# Tuning a minibinder against an Aliarcobacter acyltransferase

The target is an acyltransferase from Aliarcobacter.

Target sequence: MNGREEVYIRIGENSSIVIDGDFVLGNGTKIFLENNANLYIGGKKNESLSGITKNTTIMVKKQLHIGYDAVISWDVFITDCDWHKIEGQSSQEDIFIGNHVWITSGVKILKGSYIGDNCILGTNSIINSKINFENSLIAGNPAKVVKSNIFWSRDL

Starting binder: SDDADDLIQLIIFDFAGLPPERIDEQLEIIRRLAERINGEYRIASVERLSPDTNRFRVTMVRKDDQ

The two are predicted to dock like this:
Amino acid sequence: MNGREEVYIRIGENSSIVIDGDFVLGNGTKIFLENNANLYIGGKKNESLSGITKNTTIMVKKQLHIGYDAVISWDVFITDCDWHKIEGQSSQEDIFIGNHVWITSGVKILKGSYIGDNCILGTNSIINSKINFENSLIAGNPAKVVKSNIFWSRDL
Amino acid sequence: SDDADDLIQLIIFDFAGLPPERIDEQLEIIRRLAERINGEYRIASVERLSPDTNRFRVTMVRKDDQ
Repeated sequence: MNGREEVYIRIGENSSIVIDGDFVLGNGTKIFLENNANLYIGGKKNESLSGITKNTTIMVKKQLHIGYDAVISWDVFITDCDWHKIEGQSSQEDIFIGNHVWITSGVKILKGSYIGDNCILGTNSIINSKINFENSLIAGNPAKVVKSNIFWSRDL
Repeated sequence: SDDADDLIQLIIFDFAGLPPERIDEQLEIIRRLAERINGEYRIASVERLSPDTNRFRVTMVRKDDQ
């Protein structure tokens, strides 16, 4: 009976959420925008439903960009910040996720990640770097390109 | 679906950055975001959870359900 798990959206001061198309937030999804944080989710009205199936946490300290036609499964974690001090390192770095990216279950996308268009992020992978490739299966901990020239669709 | 949990979705909006007296701004943000979230659902009610918090429960019901 998980249908009653609430979606939770915390909106900090001077923060913004912009969703340009339709975007599903499935049950149990939590979004936390800190003060001065920006979340952008691309989309086109009435084209494809993109969204999060369920039970996913997004924590934005500064900047998160998700392109249109994103498909996010469940138990995903996305944050642009370490949330603890690490001496000698920036605790936050922007995240950019391209268009038509399939983020499968258990994936973690951490500060400074960059994912190109049309990629699939394999189950339980950890992305923490710029993976400047398109049309690729990206998997592992740390994640890397496992297969190139892939194409996926919502038909299933 | 035949399951009752497909009929209703609950969304909590927590406006940590806005003063409680700015309820019109908070309601407009809720209205705008809810229109984008789960396009198969509509707003049935908006309920402030307590006078001491800037938290709202938004009850969404599936469109075209009888």

Every structure and binding outcome here is computed rather than measured.

## Trial 1: I11L/R36Y

Q: In which direction does I11L/R36Y shift predicted affinity?

A: Sharply downward, so the starting design remains the template for further changes. Binder Ile11 rests against target Val7 and Ile9, while leucine reaches only Val7. Binder Tyr36 keeps arginine's contacts and adds target Asp20, Gly21 and Lys45. Losing a positive charge near acidic residues may hurt, but either change could be responsible.

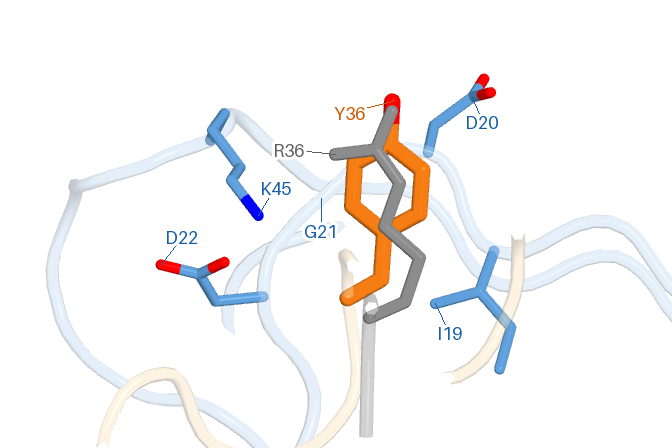
R36Y near target Ile19, Asp20, Asp22 and Lys45, with the old side chain gray, the new one orange and target residues blue. Here and below, any dashes link polar atoms that lie close in one sampled model; some don't hold up in repeat predictions, and the text doesn't count them.

## Trial 2: Q9L/F13S

Q: Does Q9L/F13S compromise predicted binding relative to the template?

A: Yes, severely, and the template stays. Binder Gln9 hydrogen-bonds to target Asn27 and the Leu25 backbone, while binder Phe13 covers target Ile9. The variant cannot be placed reliably, but leucine's side chain cannot form those bonds, and serine offers little hydrophobic surface.

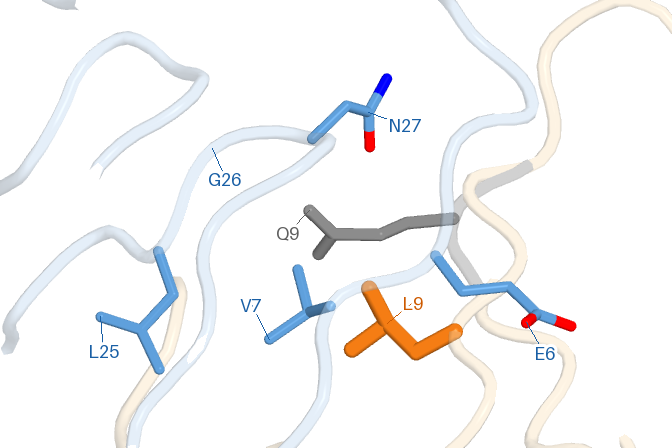
Q9L, overlaid on the template's pose, near target Val7, Leu25 and Asn27.

## Trial 3: L10I/N38L

Q: Where does L10I/N38L belong: stronger binder, weaker binder or no change?

A: Weaker binder, by prediction, so the pair is dropped. Binder Ile10 preserves the contacts with target Glu6 and Val7. Binder Leu38, however, gives up asparagine's contact with target Val24 and its hydrogen bond to the Leu25 backbone. Binder Gln9 also loses its bonds, suggesting a disturbed polar patch.

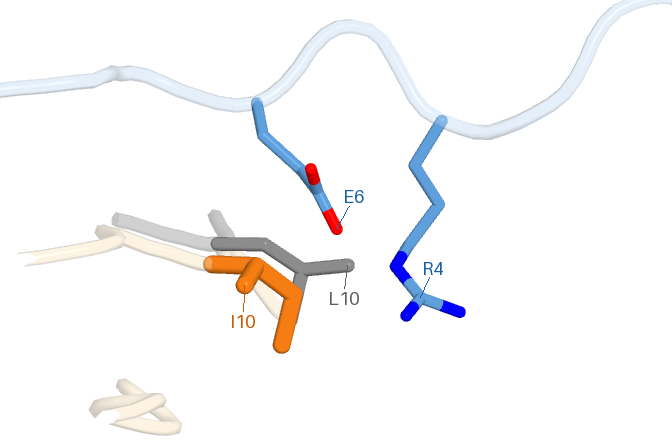
L10I beside target Arg4 and Glu6.

## Trial 4: A4P/Q9N

Q: Is the A4P/Q9N variant predicted to bind more tightly than the template?

A: No, more weakly, and it is set aside. Binder position 4 makes no lasting contact either way. Binder Asn9, one carbon shorter than glutamine, only grazes target Val7, Leu25 and Asn27. Its shorter reach may outweigh a new salt bridge from binder Asp5 to target Arg4.

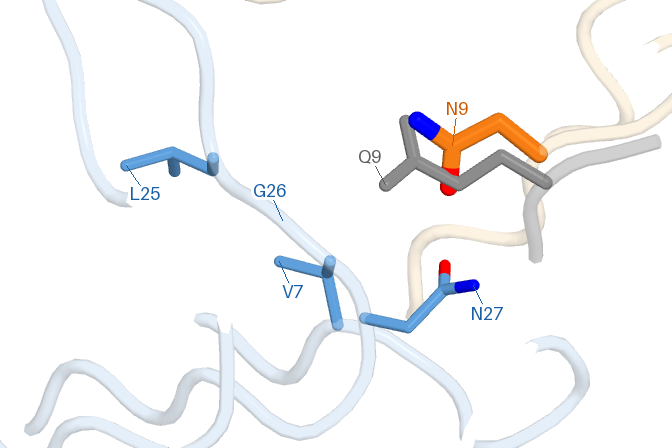
Q9N near target Val7, Leu25 and Asn27.

## Trial 5: G17I/N38Y

Q: What happens to binding if we go with G17I/N38Y?

A: Predicted binding gets weaker, and the template stands. Binder Ile17 settles against target Glu13. Binder Tyr38 still bonds to the target's Leu25 backbone but leaves Val24. Binder Gln9 loses its hydrogen bonds and binder Ala16 shifts from target Arg10 to Gly12, so the added bulk may unsettle neighbours.

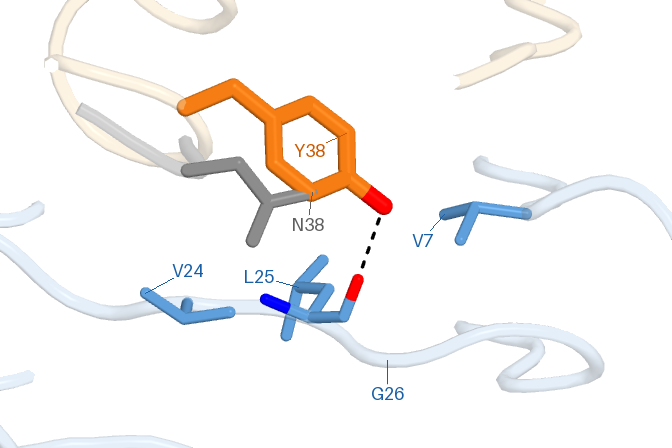
N38Y near target Val7, Val24 and Leu25.

## Trial 6: D14W/N38V

Q: Does D14W/N38V make this a better or a worse binder?

A: A far worse one in the prediction, and it is discarded. Binder Asp14 hydrogen-bonds to target Tyr8 and lies against Arg10, where a negative charge plausibly suits better than tryptophan's bulk. Binder Val38 lacks asparagine's bonding amide. With no dependable placement for the variant, these remain inferences.

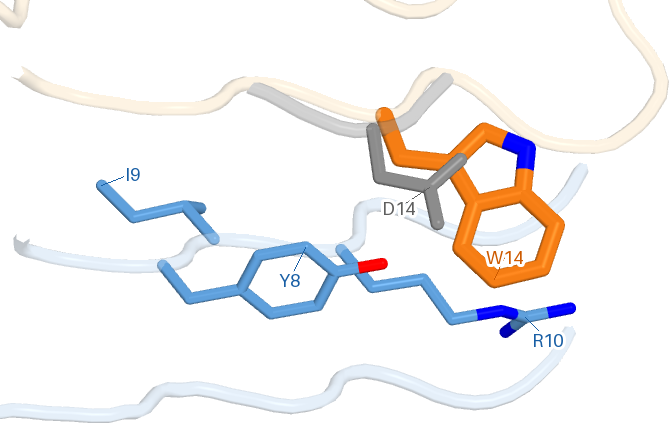
D14W beside target Tyr8, Ile9 and Arg10.

## Trial 7: G39P

Q: Which way does G39P move predicted affinity?

A: Upward, and this becomes the template. Binder Gly39 has no steady partner, whereas proline nestles against target Asp22 and Leu49 and may also stiffen its own loop. Binder Arg36 gains a hydrogen bond to the target's Ile19 backbone, although binder Gln9 releases target Asn27.

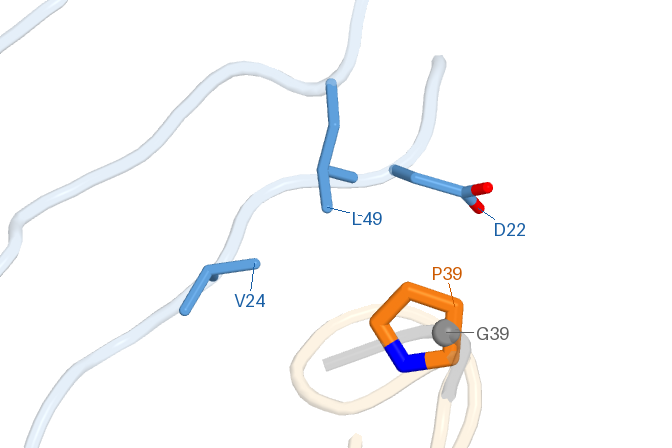
G39P near target Asp22, Val24 and Leu49.

## Trial 8: F15Q/P39Y

Q: Does F15Q/P39Y compromise predicted binding?

A: Yes, so binder Phe15 and Pro39 stay. Glutamine still touches target Ile11 and bonds to its backbone, while tyrosine adds target Val24 to proline's partners. The contacts do not readily explain the drop; phenylalanine's hydrophobicity or proline's rigidity may be missed.

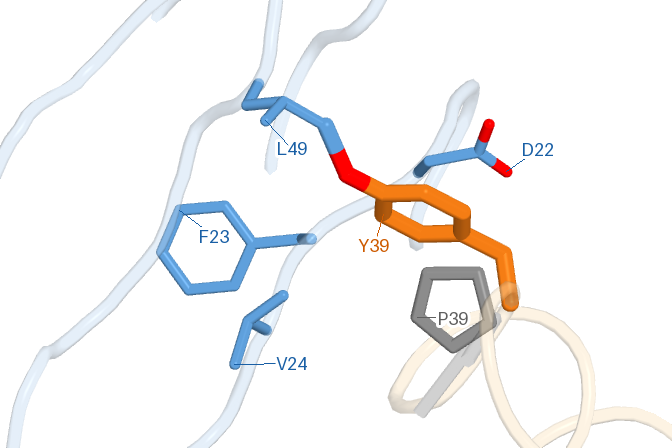
P39Y near target Asp22, Val24 and Leu49.

## Trial 9: L10F

Q: How would you sort L10F: stronger, weaker or no change?

A: Essentially no predicted change, and the template keeps Leu10. Both residues lean on target Glu6 and pair with the Val7 backbone. That pairing uses main-chain atoms, which may explain why the ring is tolerated.

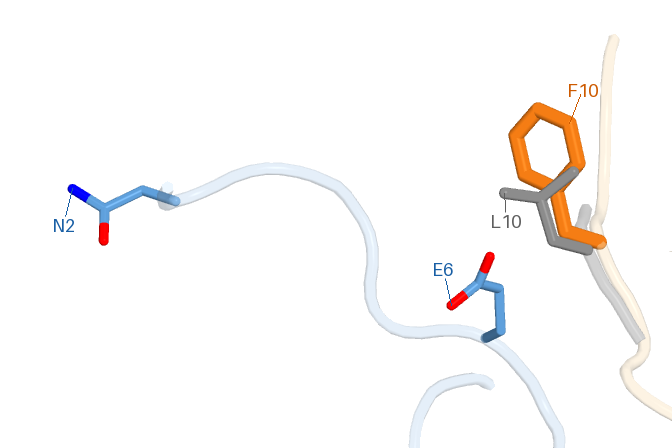
L10F beside target Asn2 and Glu6.

## Trial 10: I12Y/F15D

Q: Does the I12Y/F15D variant bind more tightly than the template?

A: No, predicted binding is far weaker, and neither change is kept. Binder Tyr12 retains isoleucine's contacts, but binder Asp15 hardly reaches target Ile11, and binder Arg57 loses its salt bridge to target Glu6. Replacing a ring with a charge beside hydrophobic Ile11 is plausibly costly, despite new contacts with target Glu5.

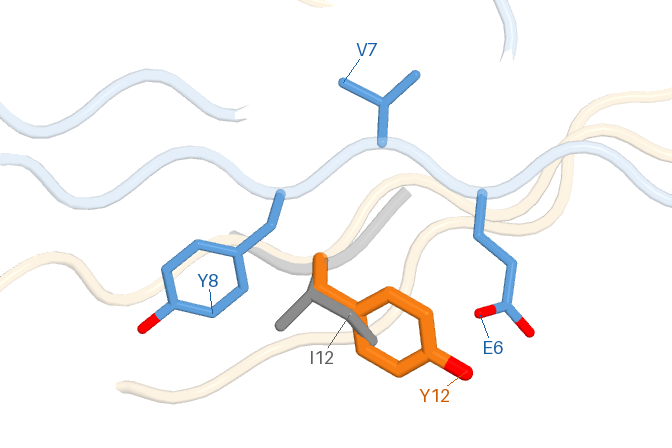
I12Y beside target Glu6, Val7 and Tyr8.

## Trial 11: A16P/L18Q

Q: What happens to binding with A16P/L18Q?

A: It is predicted to improve, and both changes join the template. Binder Pro16 stays against target Arg10 but, having no amide hydrogen, loses alanine's backbone bond to target Ile11. Binder Gln18 reaches target Glu13, where leucine had no steady contact, and binder Asn38 gains a backbone bond with target Phe23. Loop stiffening, the polar glutamine or both may help.

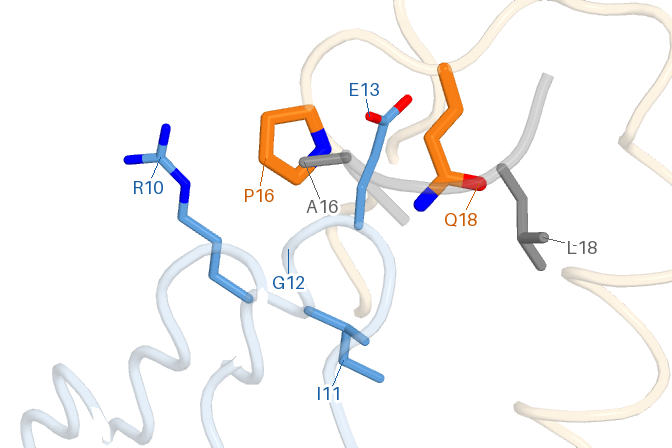
A16P/L18Q near target Arg10, Ile11, Gly12 and Glu13.

## Trial 12: Q9K/L10I

Q: Would you expect a better or a worse binder from Q9K/L10I?

A: A better one, by prediction, and both changes carry forward. Binder Lys9 bonds to target Asn27, replacing glutamine's bond to the Leu25 backbone. Binder Ile10 keeps target Glu6 and Val7 but leaves Arg4. Lysine's reach and isoleucine's preference for strands could each contribute. Since L10I also appears in trial 3, N38L looks the likelier culprit there.

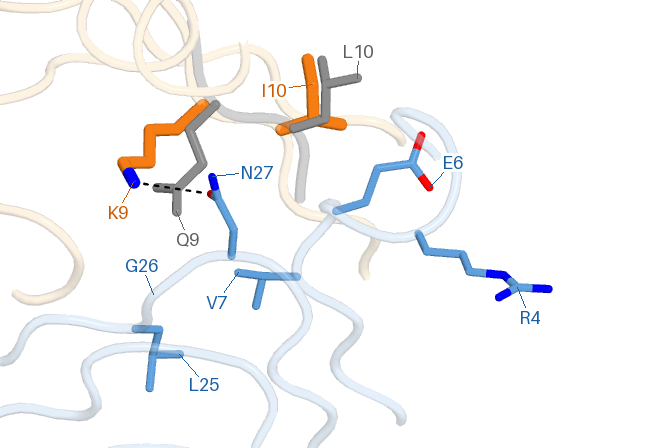
Q9K/L10I near target Arg4, Glu6, Val7, Leu25 and Asn27.

## Trial 13: A4L/L33I

Q: In which direction does A4L/L33I shift predicted affinity?

A: Neither, appreciably, so the template stays. The backbone of binder Leu4 bonds to target Arg4, while binder Ile33 holds target Ile17 but loses Ile19. Binder Arg36 also loses a salt bridge to target Asp22. Gains and losses may cancel.

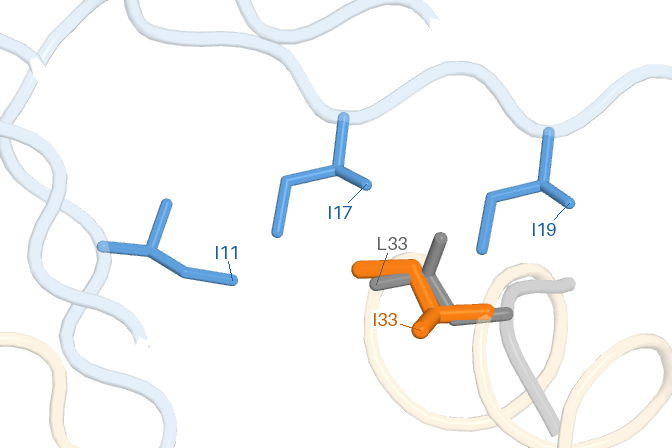
L33I near target Ile11, Ile17 and Ile19.

## Trial 14: R55L

Q: Does R55L compromise predicted binding?

A: No, it roughly matches the template, which is retained. Binder Arg55 has no stable target contact and leucine merely brushes target Tyr8, suggesting a peripheral position. A new salt bridge from binder Arg22 to target Glu13 brings no evident benefit.

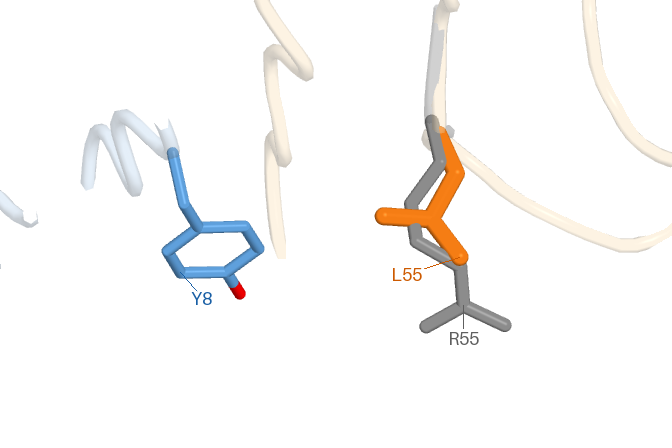
R55L near target Tyr8.

## Trial 15: E21D/I23V

Q: Which bin fits E21D/I23V: stronger, weaker or no change?

A: No real change is predicted, and the template stands. Both binder side chains shorten while keeping their chemistry, and neither position steadily engages the target before or after.

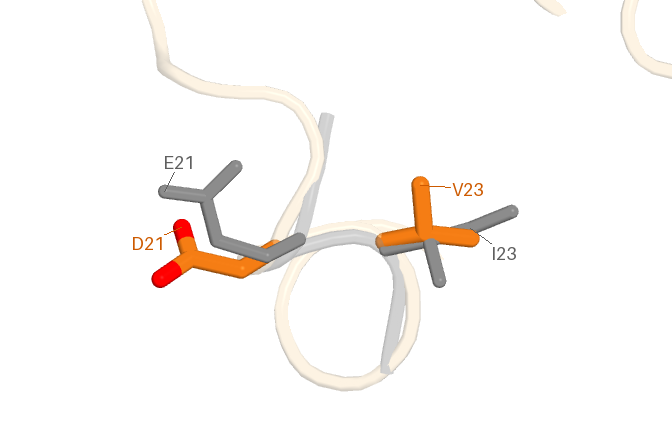
E21D/I23V, with no target residue close enough to draw.

## Trial 16: L7N/I11V

Q: Does the L7N/I11V variant bind more tightly than the template?

A: No, predicted binding is essentially unchanged, and neither change is adopted. Binder position 7 stays off the interface. Binder Val11 keeps target Val7 and loses Ile9, as leucine does in trial 1, so that lost contact alone is unlikely to explain the earlier collapse.

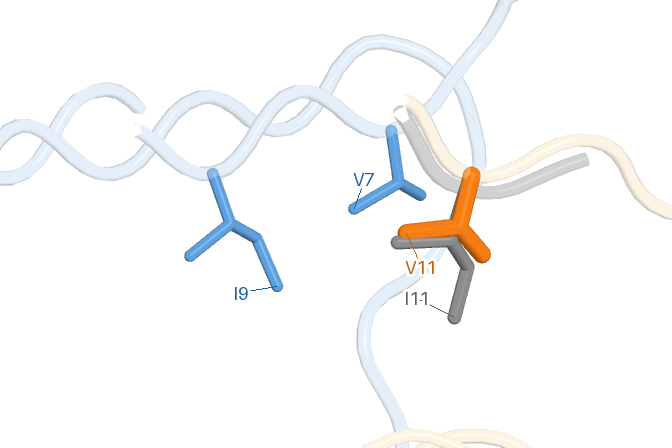
I11V beside target Val7 and Ile9.

## The final design

The best design carries Q9K/L10I/A16P/L18Q/G39P and is predicted to bind far better than the start.

Final binder: SDDADDLIKIIIFDFPGQPPERIDEQLEIIRRLAERINPEYRIASVERLSPDTNRFRVTMVRKDDQ

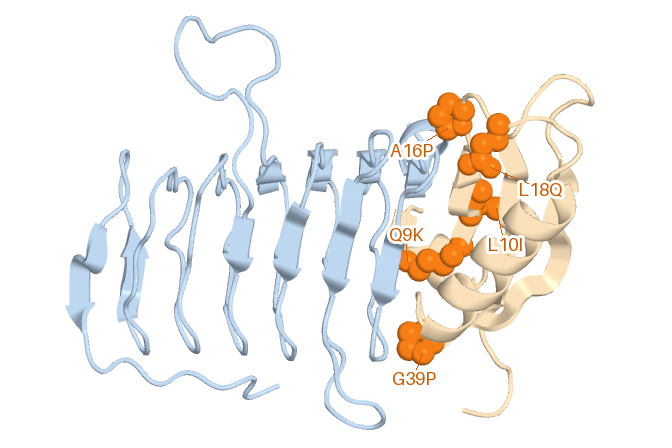
The final complex, with the target pale blue, the binder pale orange and side chains that differ from the start as orange spheres.

## What this target wants

The predictions favor a binder strand whose positions 10, 12 and 14 pair, backbone to backbone, with target Val7, Ile9 and Ile11. They favor hydrophobic side chains at binder positions 10 to 13 and 15, with some latitude at 10 and 11, and Asp14 beside target Tyr8 and Arg10. Binder position 9 appears to suit a long hydrogen-bond donor.

In a second patch, binder Leu33 and Ile37 cover target Ile17, Ile19 and Leu25, binder Arg36 pairs with target Asp22, and binder Asn38 bonds to the target backbone. Binder Pro39 is the only gain traced to a single change; Pro16 and Gln18 are favored as a pair.

The predictions disfavor variants with polar residues at binder positions 13 or 15, leucine or asparagine at 9, or replacements for Asp14, Arg36, Asn38 or Pro39, although each warning comes from paired changes. Extra contacts from a bulkier side chain are no guarantee of better predicted binding.